# An antibody Fv against biotin carboxyl carrier protein

The target is the biotin carboxyl carrier protein of acetyl-CoA carboxylase, or possibly one domain of it.

Target sequence: MPRHEVVSPIPGVFYRRPDPDSPAFAEDGSTVTDDQTVGLVEVMKSFHQIQAGASGTLVEFLVGDEDEVDAGQPVAVVEIG

Starting Fv: VH: QVQLQQSDAELVKPGASVKISCKASGYTFTSRYMHWAKQKPEQGLEWIGYILPKKDYIKYNEKFKGKATLTADKSSSTAYMQLNSLTSEDSAVYFCKRGFNGHWGQGTTLTVSS VL: DIQMTQSPASLSVSVGETVTITCRASENIGNFFAWYQQKQGKSPQLLVYAASILADGVPSRFSGSGSGTQYSLKINSLQSEDFGSYYCQHNYPTTFTFGGGTRLEIK

The site spans strands and loops. It has acidic residues (Glu5, Asp67, Glu68, Asp70), nonpolar ones (Val7, Pro9, Pro11, Leu62, Val77) and a loop stretch from Ala71 to Pro74. Heavy and light chain residues carry the prefixes H: and L:, and target residues carry none. Numbering is sequential along each chain rather than by an antibody scheme.

All structures and binding effects here are computed, and none is measured. Each mutant is made from and compared with the baseline, the best design up to that point.

1. H:Phe100→Tyr with H:Asn101→Asp is predicted to bind more weakly. In the baseline, H:Phe100 of CDR-H3 hydrogen-bonds through its backbone to Asp70 and lies against Asp70, Gly72, Gln73 and Pro74, while H:Asn101 grazes Asp70 and Ala71. The mutant cannot be placed reliably. A new carboxylate near Asp70 may be repelled, though neither replacement is isolated.

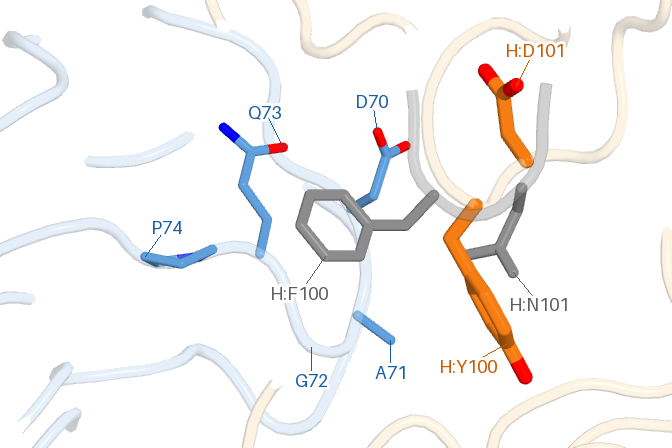
H:Phe100→Tyr and H:Asn101→Asp beside Asp70 to Pro74, with old side chains gray, new ones orange and target residues blue. Each close-up shows one of several predicted models, with close polar atoms joined by dashes; the text follows the consensus of the predictions, so the two can differ.

2. With H:Tyr57→Arg and H:Asn101→Trp, predicted affinity decreases sharply. H:Tyr57 of CDR-H2 hydrogen-bonds to Glu5 and rests against Leu62 and Val77. Arginine could pair with the acid but may cover the nonpolar pair poorly, and tryptophan may crowd the Asp70 loop. These are guesses, since the mutant's position is uncertain.

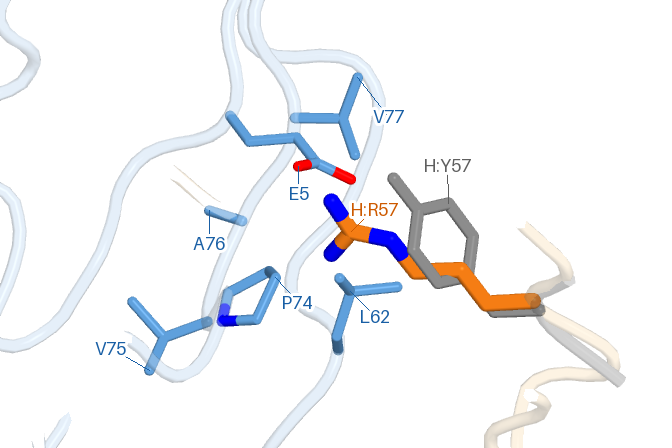
H:Tyr57→Arg near Glu5, Leu62 and Val77, with the mutant laid onto the earlier design's pose.

3. H:Tyr33→Phe with L:Phe32→Tyr comes out ahead in the prediction and becomes the baseline. In CDR-H1, H:Phe33 keeps the ring contact with Gln73 and Pro74 but loses the hydrogen bond to the Pro74 backbone. In CDR-L1, L:Tyr32 covers Val7, Pro9 and Gly72 as before. The contacts do not explain the gain, but that hydrogen bond appears dispensable.

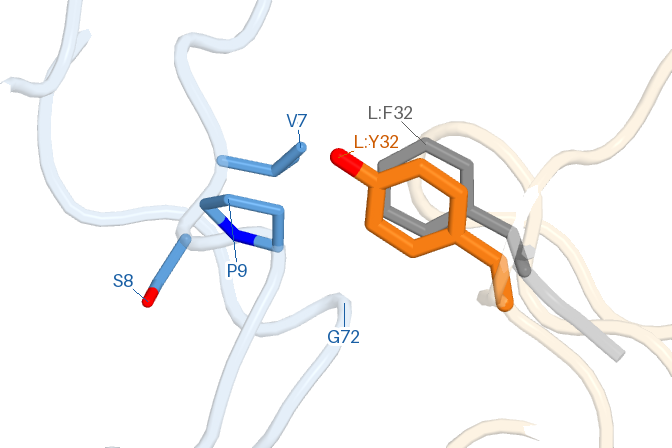
L:Phe32→Tyr beside Val7, Ser8, Pro9 and Gly72.

4. H:Arg32→Lys is predicted to bind more tightly and is carried forward. The CDR-H1 arginine forms a salt bridge with Asp70, whereas the lysine only brushes Glu68 in this model. Positive charge stays near the acids, but the contacts give no reason for preferring lysine.

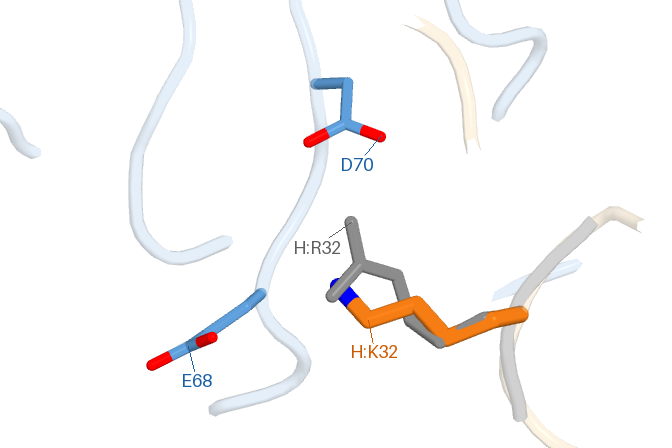
H:Arg32→Lys near Glu68 and Asp70.

5. L:Tyr49→Phe with L:Thr94→Leu is less likely to bind, by the model. Either ring at framework position L:49 lies against Pro11. In CDR-L3, L:Thr94 sits against Glu5, and leucine makes only a glancing contact. A purely nonpolar side chain may suit this acidic neighbour less well, though the lost tyrosine hydroxyl could also matter.

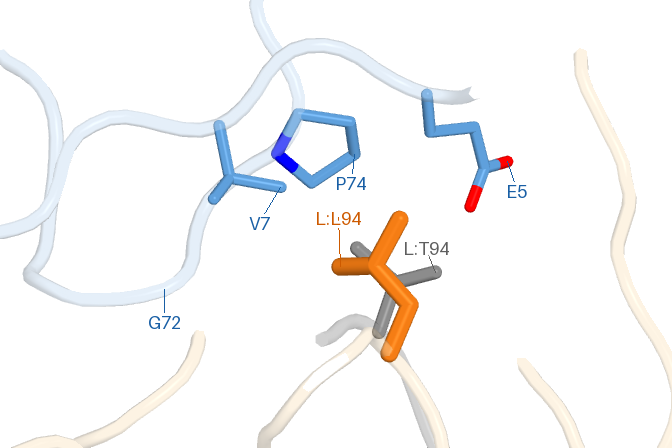
L:Thr94→Leu near Glu5, Val7, Gly72 and Pro74.

6. Predicted affinity increases with H:Ser31→Lys and L:Asn91→Gln, and both enter the baseline. The CDR-H1 serine has no lasting contact, while lysine reaches Asp67 to form a salt bridge. In CDR-L3, glutamine gives up asparagine's hydrogen bond to the Ala71 backbone and merely skims Ala71 and Gly72. The new charge pair is a plausible cause, but it is not tested alone.

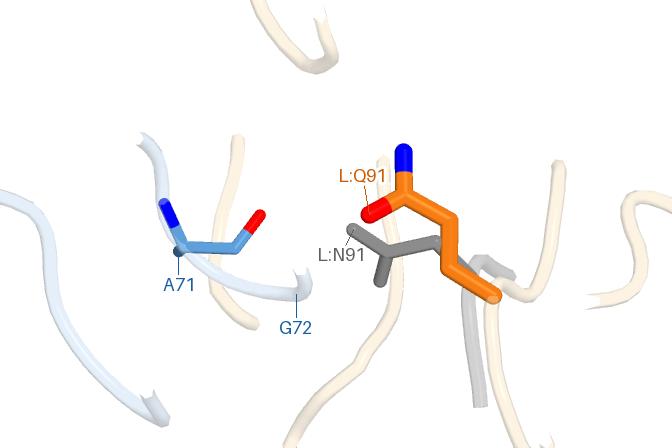
L:Asn91→Gln beside Ala71 and Gly72.

7. H:Asn101→Gln with L:Pro93→Ile comes out behind in the prediction. Glutamine, one methylene longer, turns a marginal contact into a hydrogen bond with the Ala71 backbone. Neither residue at L:93 in CDR-L3 engages the target steadily. The contacts alone do not account for the loss.

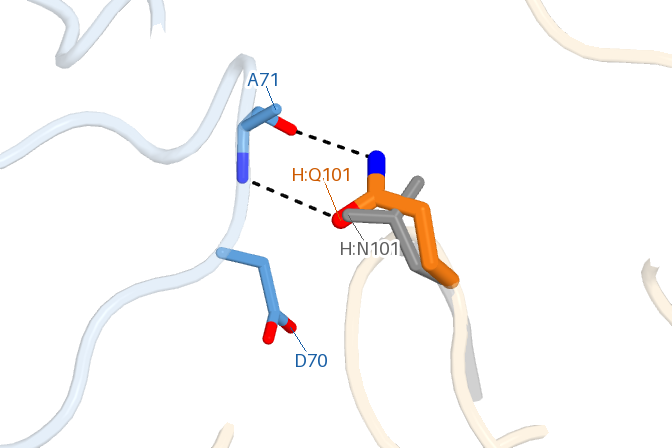
H:Asn101→Gln beside Asp70 and Ala71.

8. Together, H:Phe33→Tyr and H:Lys54→His are predicted to be harmful. Tyrosine restores the hydrogen bond to the Pro74 backbone, and L:Tyr92 gains contact with Val7. In CDR-H2, a lysine lightly touching Asp67 gives way to a histidine lightly touching Leu62. Histidine is mostly neutral, so attraction to the acids may fall; the returning hydroxyl could also be a cost.

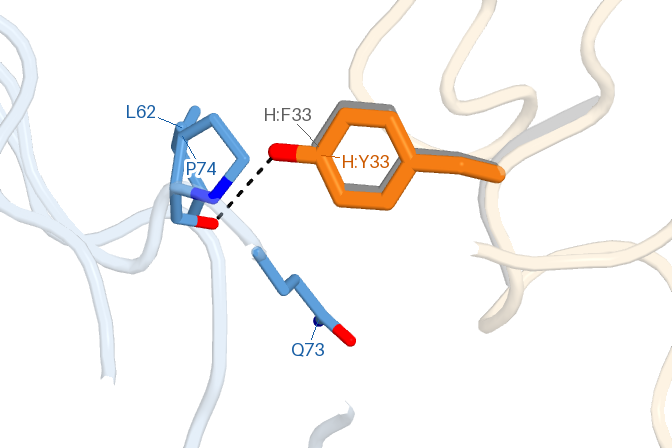
H:Phe33→Tyr near Leu62, Gln73 and Pro74.

9. The mutant carrying H:Phe100→Tyr and L:Tyr32→Val is predicted to bind more weakly. H:Tyr100 keeps all of phenylalanine's contacts. The smaller L:Val32 meets Ala71 and Gly72 but leaves Val7 and Pro9, although L:Tyr92 picks up Val7. Losing the ring over that nonpolar patch is a likely cost, but H:Tyr100 has now appeared in two unfavorable pairs and may contribute.

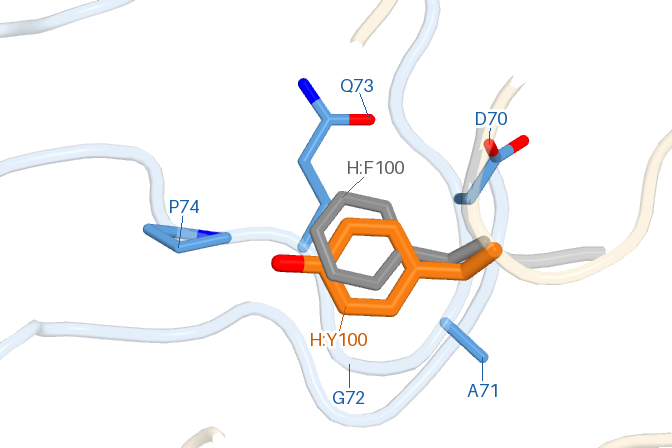
H:Phe100→Tyr beside Asp70, Ala71, Gly72, Gln73 and Pro74.

10. L:Thr94→Lys alone decreases predicted affinity. Threonine is in slight contact with Glu5, and lysine finds no steady partner, although L:Tyr92 again meets Val7. A nearby acid does not guarantee a salt bridge. Taken with the leucine in mutant 5, this suggests that a compact side chain suits L:94.

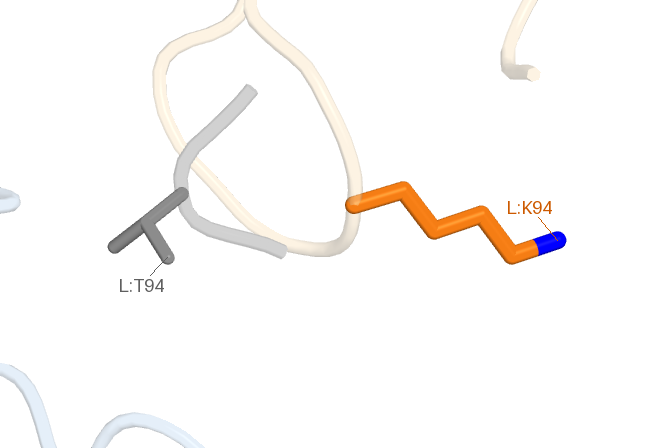
L:Thr94→Lys, with the old binder laid onto the new pose and no target residue close enough to draw.

11. H:Tyr50→Trp with L:Tyr49→Phe falls behind the baseline in the prediction. In CDR-H2, tryptophan lies against Glu5 and Pro74 but loses tyrosine's hydrogen bond to Glu5. L:Phe49 firms up a light contact with Pro11. The added contact may not repay the loss of a hydroxyl donating to a carboxylate, though L:Phe49, shared with mutant 5, could also be responsible.

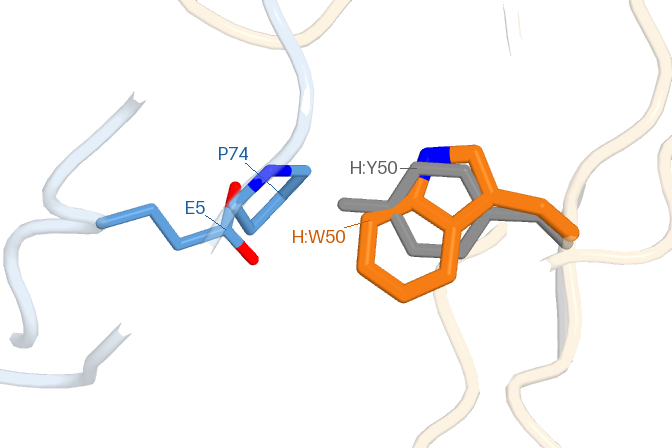
H:Tyr50→Trp beside Glu5 and Pro74.

12. H:Asn101→Gln with L:Phe33→Leu is more likely to bind, by the model, and becomes the baseline. Glutamine again reaches the Ala71 backbone, which asparagine only grazes. Position L:33 in CDR-L1 has no steady target contact either way, so any effect is probably indirect, perhaps through the neighbouring L:Tyr32. The contrast with mutant 7 shows how much a verdict can depend on the accompanying replacement.

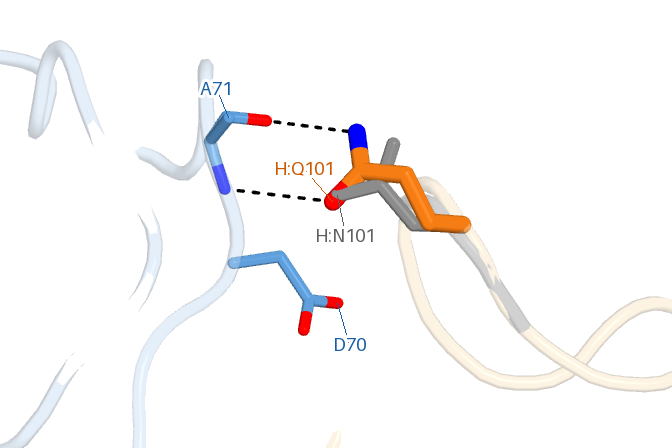
H:Asn101→Gln next to Asp70 and Ala71.

13. L:Pro93→Thr with L:Thr95→Pro is predicted to bind more weakly. Neither position holds a contact with the target before or after, and H:Gln101 gains some packing against Ala71. Proline restricts the backbone, so moving it may reshape CDR-L3.

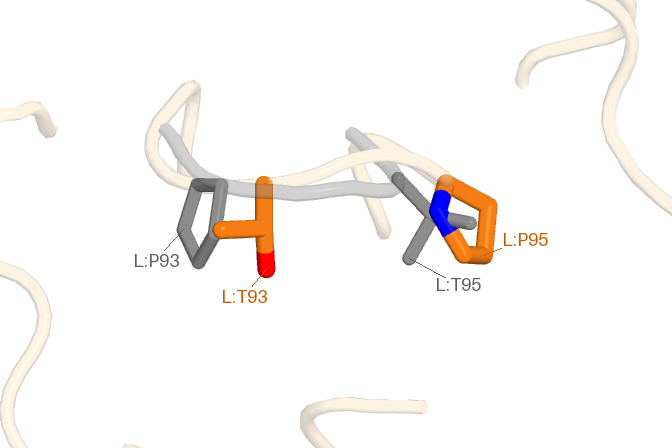
L:Pro93→Thr and L:Thr95→Pro, with no target residue close enough to draw.

14. On its own, L:Thr95→Pro is predicted to be harmless, with no clear gain, so the baseline stays. Neither side chain engages the target. This points to L:Pro93→Thr, or the combination, as the cost in mutant 13.

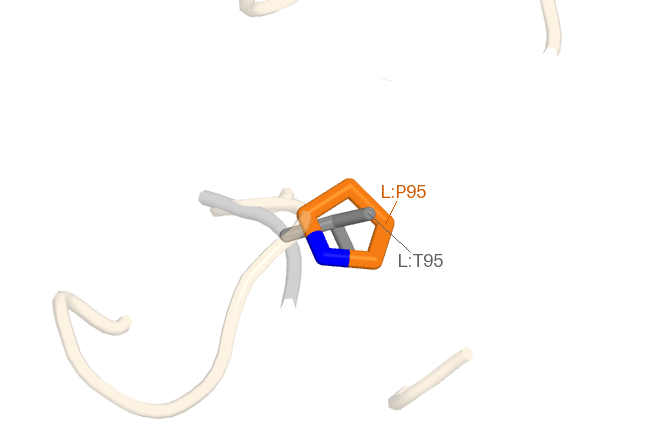
L:Thr95→Pro, with no target residue near enough to show.

15. H:Tyr50→Leu with H:Gly99→Ser comes out far behind in the prediction. Leucine cannot make tyrosine's hydrogen bond to Glu5, the bond also lost in mutant 11. H:Gly99 in CDR-H3 just touches Asp70, and a side chain there might crowd the target or strain the loop. With no dependable model of this complex, both explanations are tentative.

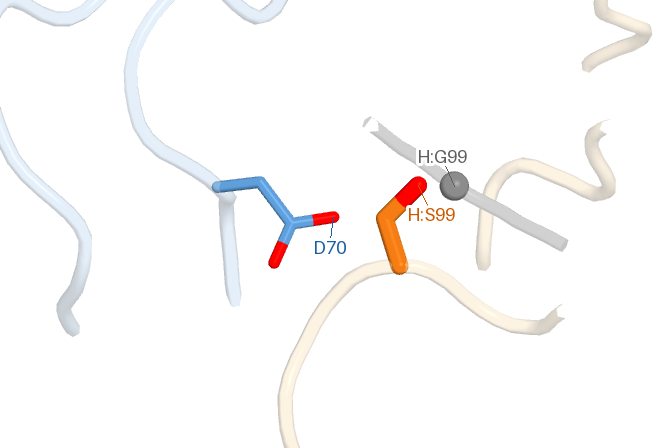
H:Gly99→Ser near Asp70.

16. With L:Pro93→Ile alone, predicted affinity decreases. Proline has no steady target contact, and isoleucine gains only a faint one with Glu5. This replacement could therefore explain the loss in mutant 7. Every mutant lacking this proline fares worse, suggesting that it holds CDR-L3 in a useful shape.

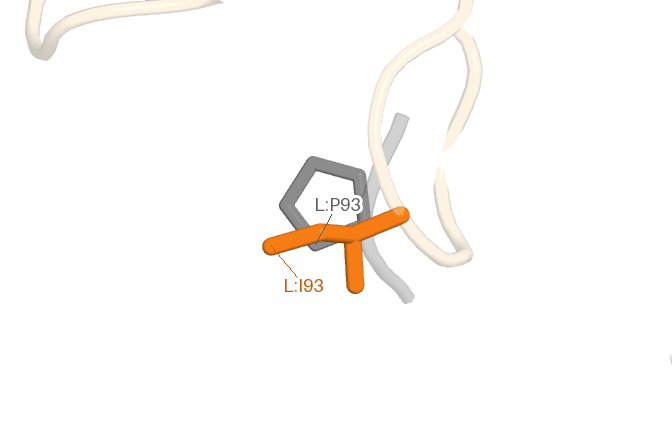
L:Pro93→Ile, with no target residue within drawing range.

The best design overall is mutant 12, which is predicted to bind much more tightly than the start and has a confidently modelled interface. It carries H:Ser31→Lys, H:Arg32→Lys, H:Tyr33→Phe, H:Asn101→Gln, L:Phe32→Tyr, L:Phe33→Leu and L:Asn91→Gln.

Final Fv: VH: QVQLQQSDAELVKPGASVKISCKASGYTFTKKFMHWAKQKPEQGLEWIGYILPKKDYIKYNEKFKGKATLTADKSSSTAYMQLNSLTSEDSAVYFCKRGFQGHWGQGTTLTVSS VL: DIQMTQSPASLSVSVGETVTITCRASENIGNYLAWYQQKQGKSPQLLVYAASILADGVPSRFSGSGSGTQYSLKINSLQSEDFGSYYCQHQYPTTFTFGGGTRLEIK

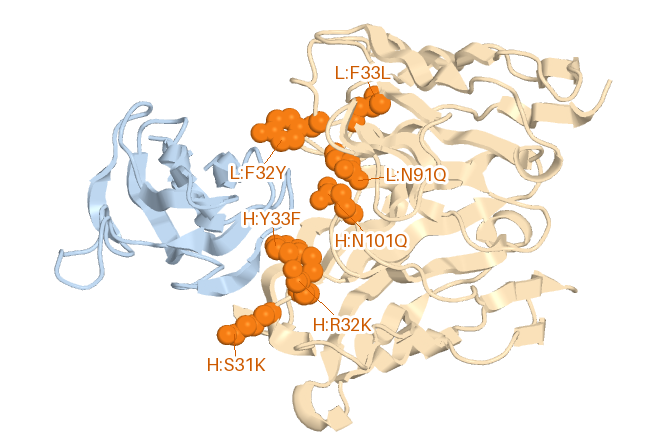
The whole final complex, with the target pale blue, the binder pale orange and side chains that differ from the start as orange spheres.

Against this target, the predictions favor well-placed lysines facing the acids. In the final model, H:Lys31 pairs with Asp67, H:Lys32 with Asp70 and H:Lys59 with Glu5. They also favor keeping H:Tyr50 and H:Tyr57, whose hydroxyls bond to Glu5, and a neutral amide at H:101 long enough to reach the Ala71 backbone.

The rest of the interface is largely covered by aromatic rings. H:Phe33 and H:Phe100 lie on Gln73 and Pro74, L:Tyr32 on Val7, Pro9 and Gly72, L:Tyr92 on Val7, and L:Tyr49 on Pro11. H:Leu52, H:Lys55 and H:Tyr57 surround Leu62.

The clearest things to avoid, by the model, are replacing L:Pro93 and putting lysine at L:94. Evidence from paired replacements also argues, less firmly, against replacing H:Tyr50, H:Tyr57, H:Gly99 or H:Phe100, shrinking L:Tyr32, removing the charge at H:54 or the hydroxyl at L:49, and placing an acid or a bulky ring at H:101.